Side-chain swaps in a minibinder against a bacterial SEFIR domain-containing protein

Target, a bacterial SEFIR domain-containing protein: MNDKNNSNENPKLFISYSWSSPDHEEWVLNLAEELVAAGVNVILDKWDLKEGNDAYAFMEKMVTDPDINKVILICDKEYAEKADDRSGGVGTETQIISQEIYEEVDQNKFVGIVKERDEDGKAYLPTYYKSRIYIDLSDEEEYAKNFERLVRWIYDKPLHIKPPIGEKPYL

Starting binder: MEKNFSEEEKKQYEKYKKIIELAVEEGILTNAEAKRLEYFLRIMPIGSIKDLLLRKLEKKAGKNKDFEKFKDLLKQ

All structures and binding outcomes described here were computed, not measured.

Step 1 made the swaps S48I and L52T, which were predicted to leave the starting design, our first reference, the far better binder. In the binder's third helix, Ser48 had hydrogen-bonded to the backbone of target Ala37, and Leu52 had rested against target Glu34 and Ala37. The variant could not be placed reliably on the target. Isoleucine cannot make serine's side-chain hydrogen bond and threonine is shorter than leucine, so either swap may have loosened this patch.

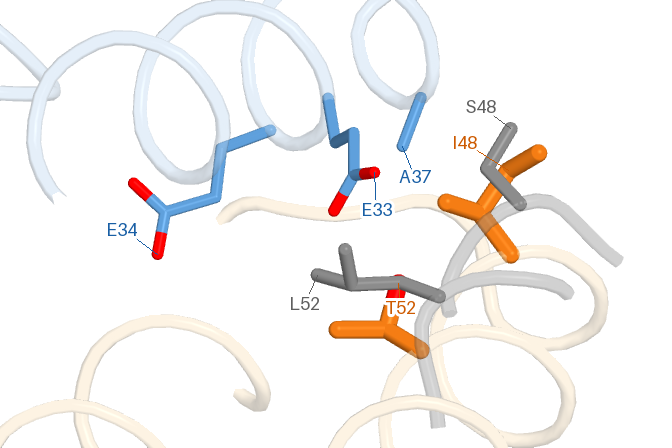
L52T and S48I near target Glu33, Glu34 and Ala37, with old side chains in gray, new ones in orange and target residues in blue. The close-ups each come from a single predicted structure, whose polar contacts are dashed; the text counts only contacts that most of the models share.

Step 2 combined Y39N, L52I and K59D, and the model suggested that they greatly hindered recognition of the target. Tyr39, in the binder's second helix, had lain against target Ala144 and Lys145 and hydrogen-bonded to Glu148. Binder Lys59 had formed a salt bridge with target Glu33 and a hydrogen bond with Asn30. No trustworthy complex emerged. Losing the ring and placing a negative charge near a glutamate were both plausible causes, though neither could be separated from the swap at 52.

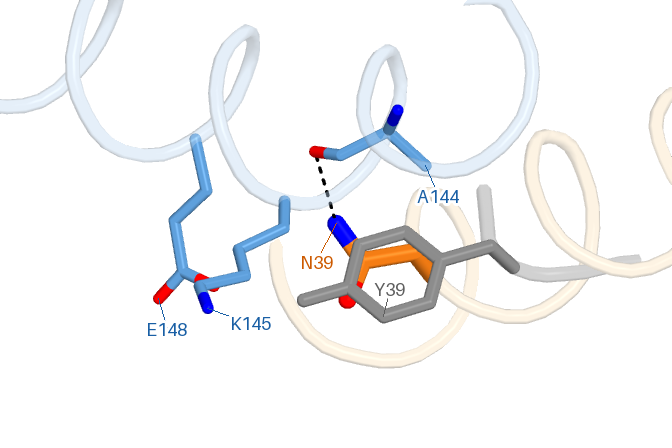
Y39N beside target Ala144, Lys145 and Glu148.

Step 3 tried F40Y, I43L and L52Q, and the predicted consequence for complex formation was a loss. Binder Phe40 had sat against target Glu34, Ala144 and Phe147, while Ile43, in the loop after the second helix, only grazed target Glu148. The variant's position was too uncertain to read new contacts. Polar glutamine may have been a poor substitute for Leu52, but the result gave no verdict on any single swap.

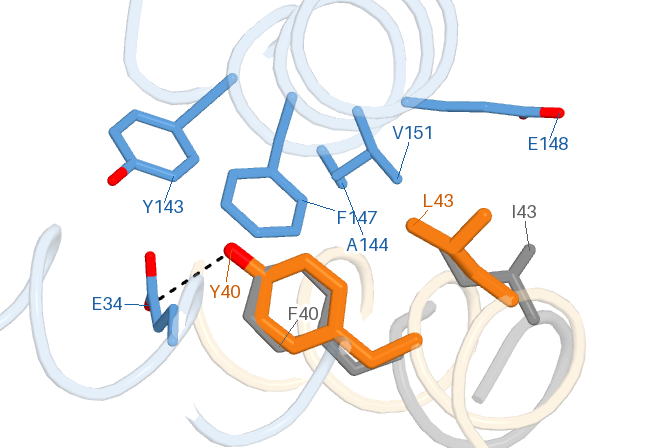
F40Y and I43L with target Glu34, Tyr143, Ala144, Phe147, Glu148 and Val151.

In step 4, the variant with I43V and L52I showed poorer predicted recognition. Both swaps looked conservative, yet the model found no dependable binding arrangement. Valine shortened a side chain that already had little contact. Isoleucine branches closer to the backbone than leucine, so it may not have reproduced the fit against target Glu34 and Ala37.

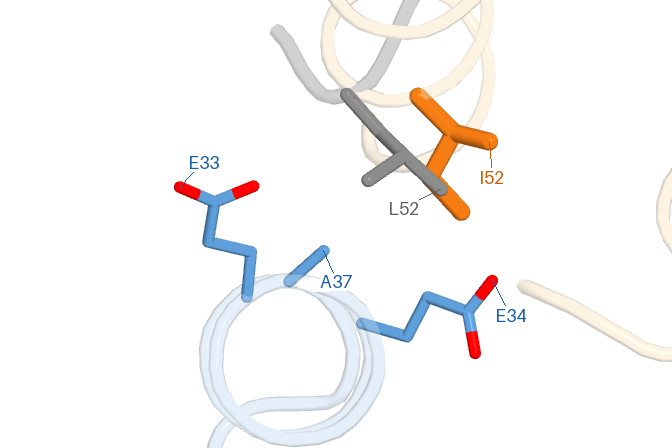
L52I near target Glu33, Glu34 and Ala37.

Step 5 introduced R36F, M44A and S48E, which were expected to leave the strength of the complex about unchanged. Binder Arg36 had formed a salt bridge with target Glu34 and leaned on Tyr143. Phenylalanine gave up the charge but touched both residues, along with Ala144 and Phe147. Meanwhile, binder Ala44 lost methionine's packing on target Ala37 and Phe147, and Glu48 lost serine's hydrogen bond. Nearby, binder Lys35 traded its salt bridge with target Glu141 for a backbone hydrogen bond. Gains and losses may have cancelled, and the starting design remained the reference.

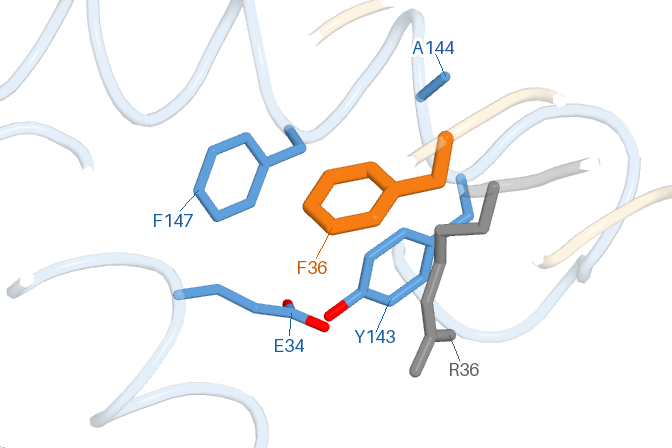
R36F among target Glu34, Tyr143, Ala144 and Phe147.

Step 6 brought in S48A, L52F and K59W, and the reference was predicted to remain the better binder. The new complex was unreliable, so only the removed contacts offered clues. Alanine could not hydrogen-bond to target Ala37 as serine had, tryptophan could not pair with target Glu33 as lysine had, and phenylalanine may have been too bulky for the place of Leu52.

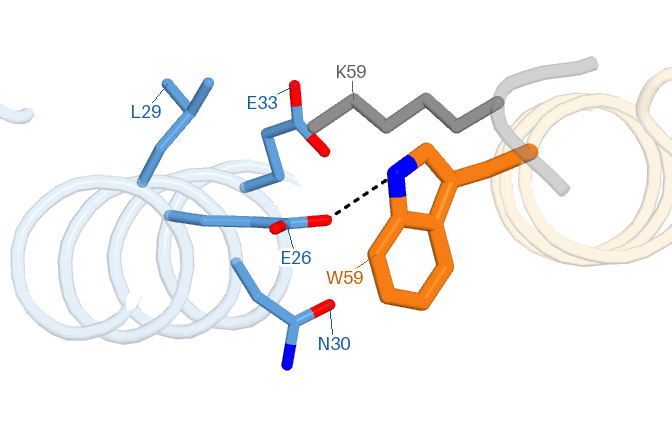
K59W with target Glu26, Leu29, Asn30 and Glu33.

Step 7 paired F40Y with K56R, and the model suggested that they enhanced recognition. Binder Tyr40 kept the ring's contacts with target Glu34, Ala144 and Phe147 and added a hydrogen bond to Glu34. In the third helix, Lys56 had engaged only target Glu34. Arg56 formed salt bridges with both Glu33 and Glu34, lay against Asn30 and hydrogen-bonded to its backbone. Arginine's broad charged end can serve several acceptors at once, which probably suited this acidic patch. Both swaps were carried into the new reference. F40Y had also been present in step 3, a reminder that a combination's result need not apply to each member.

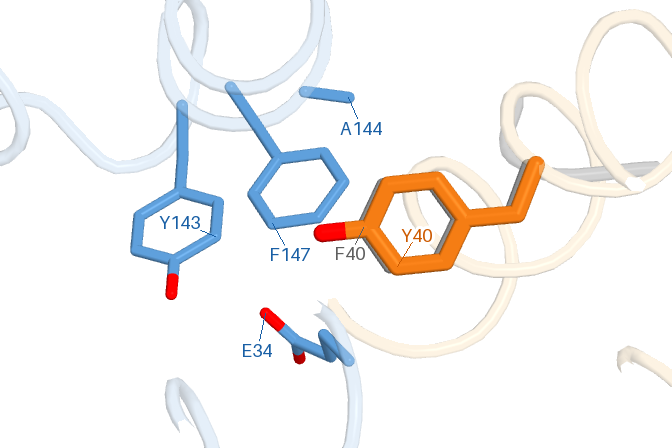
F40Y with target Glu34, Tyr143, Ala144 and Phe147.

Step 8 tested R36K, Y40M and R55S, and the computed consequence for complex formation was a large loss. Binder Lys36 preserved the contacts with target Glu34 and Tyr143, and position 55 only brushed target Glu33 before and after. Met40 still touched target Glu34 and Phe147 but lost the hydrogen bond and the contact with Ala144. That made the missing tyrosine the most visible suspect, although removing Arg55 also took positive charge away from an acidic surface.

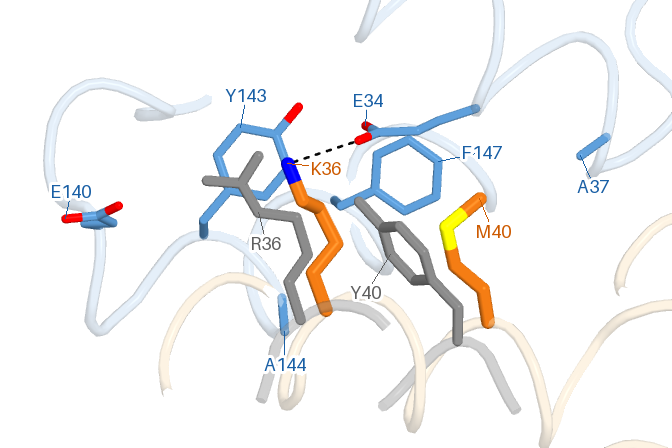
Y40M and R36K with target Glu34, Ala37, Glu140, Tyr143, Ala144 and Phe147.

In step 9, the variant carrying Y39F, R55Q and R56K had far poorer predicted recognition. It settled into no convincing position. Phenylalanine lacked the hydroxyl that binder Tyr39 had offered to target Glu148, glutamine removed a positive charge near target Glu33, and lysine undid the swap that had extended position 56 to target Asn30 and Glu33. Any of these could have contributed.

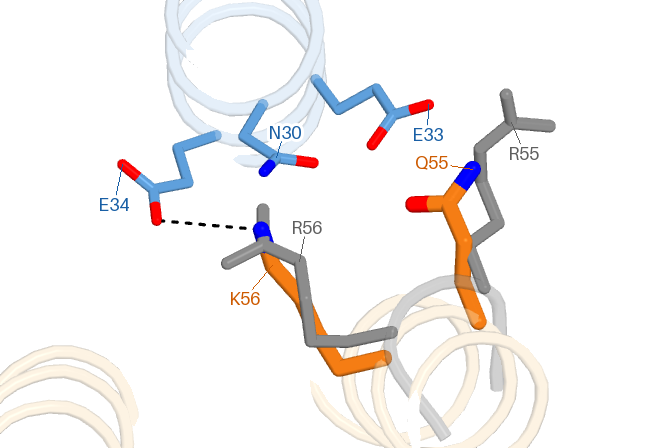
R56K and R55Q facing target Asn30, Glu33 and Glu34.

Step 10 made Y40F, I43F and R56E, which were expected to weaken the complex. Binder Phe40 kept its packing but lost the hydrogen bond to target Glu34. Glu56 held no lasting contact, as might be expected of an acid facing target Glu33 and Glu34, and binder Lys59 lost a salt bridge with target Glu26. Phe43 reached target Phe147 as well as Glu148, but any benefit was apparently outweighed.

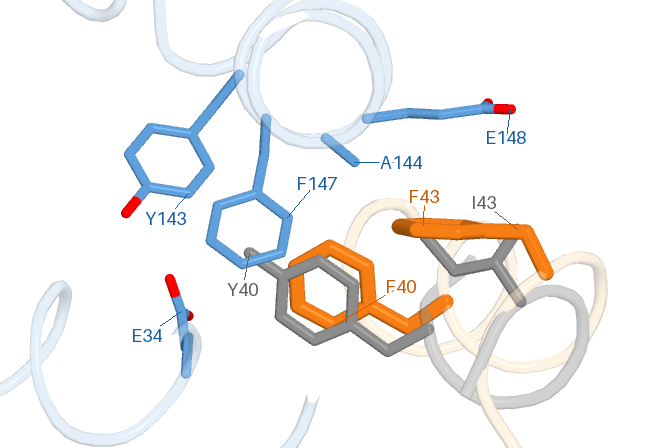
Y40F and I43F with target Glu34, Tyr143, Ala144, Phe147 and Glu148.

With Y39L and S48Q in step 11, the reference was predicted to stay by far the better binder. The model could not dock this variant with confidence. Leucine offered neither the flat ring that had covered target Ala144, Lys145 and Glu148 nor its hydroxyl. Glutamine may also have been too long to repeat serine's hydrogen bond to target Ala37.

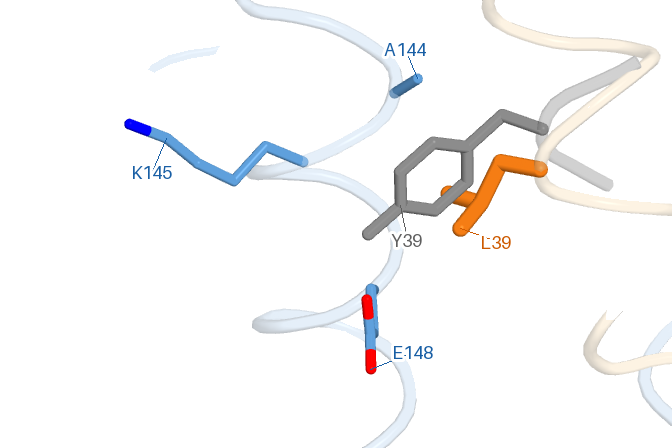
Y39L beside target Ala144, Lys145 and Glu148.

Step 12 combined Y39F, I46V and R56K, and the model suggested that they strongly hindered recognition. Binder Phe39 stayed against target Ala144 and Glu148 but lost the hydrogen bond and the contact with Lys145. Lys56 retained only the salt bridge with target Glu34. Binder Ile43 and Leu52 slipped away from target Glu148 and Glu33, respectively, while position 46 made no regular contact in either form. Y39F and R56K had also appeared together in step 9, which pointed to one or both as the cause.

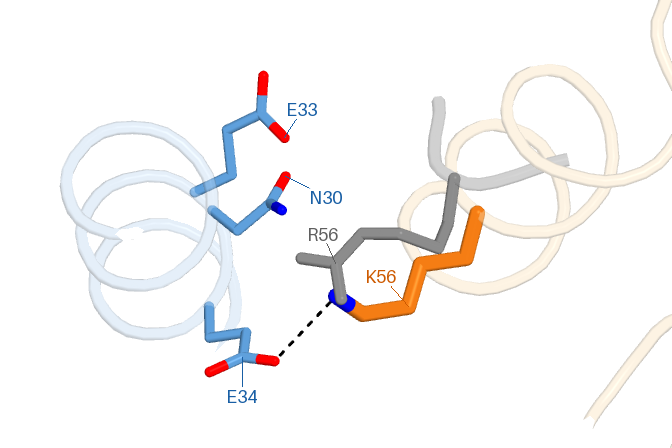
R56K facing target Asn30, Glu33 and Glu34.

Step 13 tried K35M and Y40W, and the predicted effect on complex formation was a large loss. No credible complex was obtained. Methionine could not replace the salt bridge between binder Lys35 and target Glu141. Tryptophan lacked tyrosine's hydroxyl and may have been too large for the space between target Glu34, Ala144 and Phe147.

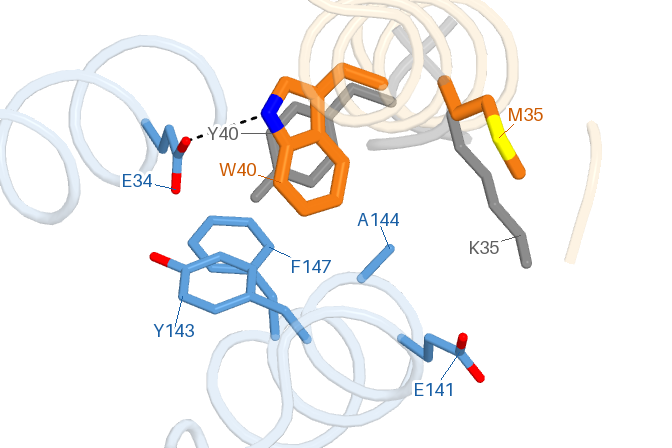
Y40W and K35M with target Glu34, Glu141, Tyr143, Ala144 and Phe147.

In step 14, the variant with Y16F and A32K showed better predicted recognition. The contacts did little to explain this. Position 16, in the binder's first helix, had no persistent target contact before or after. In the second helix, Ala32 had skimmed target Glu140, and Lys32 only skimmed Glu140 and Glu141, while binder Leu52 lost touch with target Glu33. Extra positive charge near the glutamates may have helped, as might an effect on the binder's own fold. Both swaps joined the reference.

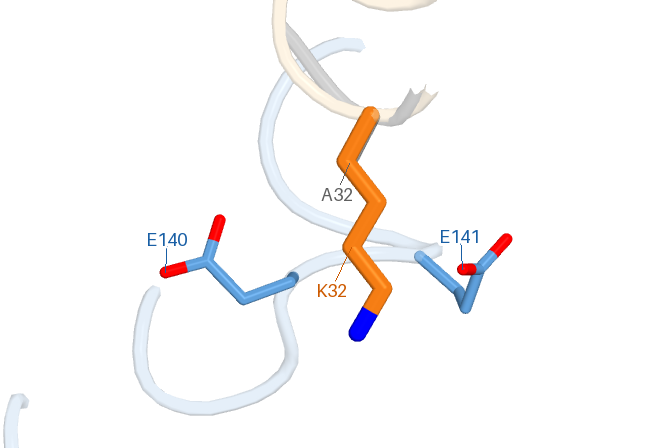
A32K near target Glu140 and Glu141.

Step 15 introduced K32L, R36F and S48A, which were expected to weaken the complex greatly. In the reference, binder Arg36 formed salt bridges with target Glu34 and Glu140, and Lys32 lay near Glu140 and Glu141. The variant, which could not be positioned reliably, lacked both charges as well as the Ser48 hydroxyl. R36F had been tolerated in step 5, so its effect may have depended on the surrounding residues.

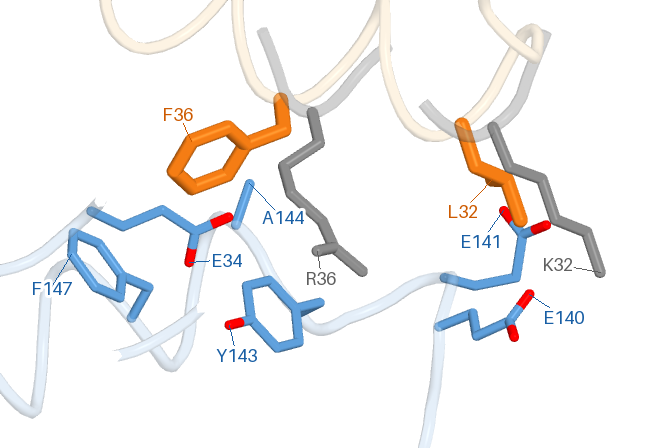
R36F and K32L with target Glu34, Glu140, Glu141, Tyr143, Ala144 and Phe147.

Step 16 made I43F, S48G and K75N, and the variant was predicted to outperform the reference as a binder. Binder Ile43 had touched only target Glu148, whereas Phe43 also met Phe147, plausibly adding useful aromatic packing, as it had appeared to in step 10. Gly48 gave up the hydrogen bond to target Ala37, showing that this bond was dispensable here, and binder Leu52 regained contact with target Glu33. Position 75, in the fourth helix, remained out of steady contact. All three swaps entered the reference, with no way to divide the credit.

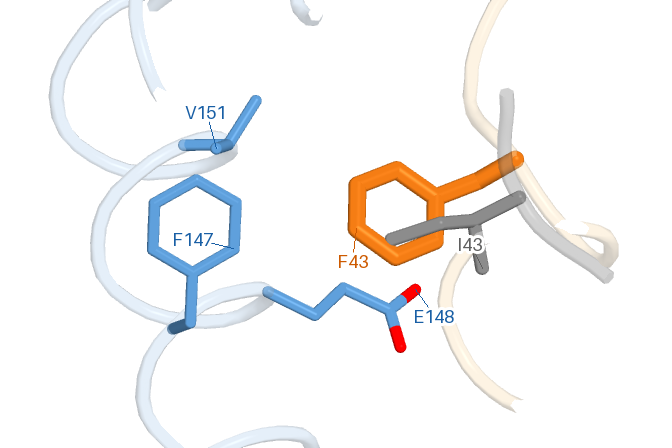
I43F beside target Phe147, Glu148 and Val151.

Step 17 paired K32H with R36F, and the model suggested that they severely hindered recognition. Binder His32 hydrogen-bonded to target Glu140, and Phe36 lay against target Glu34, Tyr143, Ala144 and Phe147, but the salt bridges of Arg36 were gone. Binder Tyr40 shifted from the side chain of target Glu34 to the backbone of Glu34 and Ala38, and Tyr39 lost its packing on target Glu148. The new contacts apparently did not repay the lost charge pairing and the disturbed tyrosines.

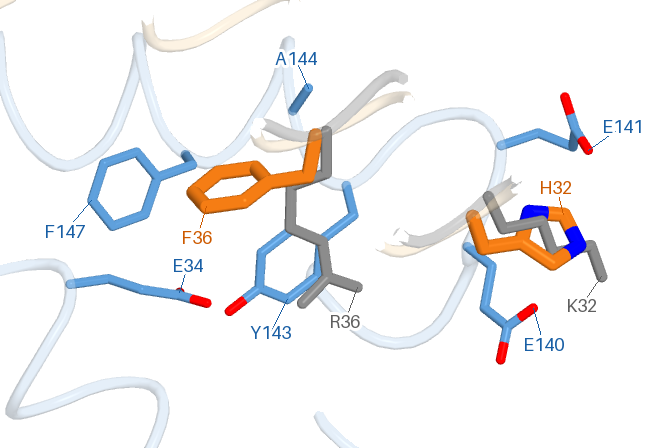
R36F and K32H with target Glu34, Glu140, Glu141, Tyr143, Ala144 and Phe147.

The best design overall was the reference from step 16. It carried Y16F, A32K, F40Y, I43F, S48G, K56R and K75N, had a confidently modelled interface, and was predicted to bind far better than the start.

Final binder: MEKNFSEEEKKQYEKFKKIIELAVEEGILTNKEAKRLEYYLRFMPIGGIKDLLLRRLEKKAGKNKDFEKFKDLLNQ

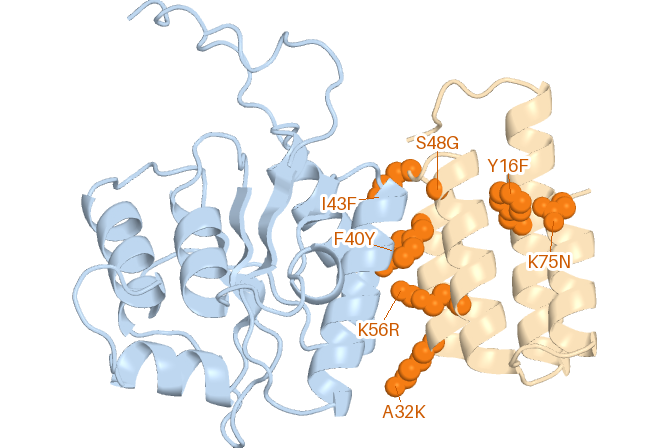
The whole final complex, with the target in pale blue, the binder in pale orange and side chains that differ from the start as orange spheres.

Although no swap was tested alone, the predictions favored a binder that combined aromatic packing with positive charge. Binder Tyr39 and Tyr40 supplied rings against target Ala144, Lys145 and Phe147, and hydroxyls for Glu148 and Glu34. Phe43 and Met44 added nonpolar cover over target Phe147, and Leu52 lay against target Glu33, Glu34 and Ala37. Around them, binder Arg36 paired with target Glu34 and Glu140, Arg55 with Glu33, Arg56 with Glu33 and Glu34, and Lys59 with Glu26 and Glu33. Lysine at 32 and glycine at 48 belonged to the favored design, though their roles were less clear.

The predictions argued against acidic residues at binder positions 56 and 59, against returning Arg56 to lysine, and against stripping positive charge from 32 and 36 together. Every variant that replaced Tyr39 or Leu52, or removed Tyr40 once it was in place, was also predicted to bind less well, even when the replacement looked chemically similar.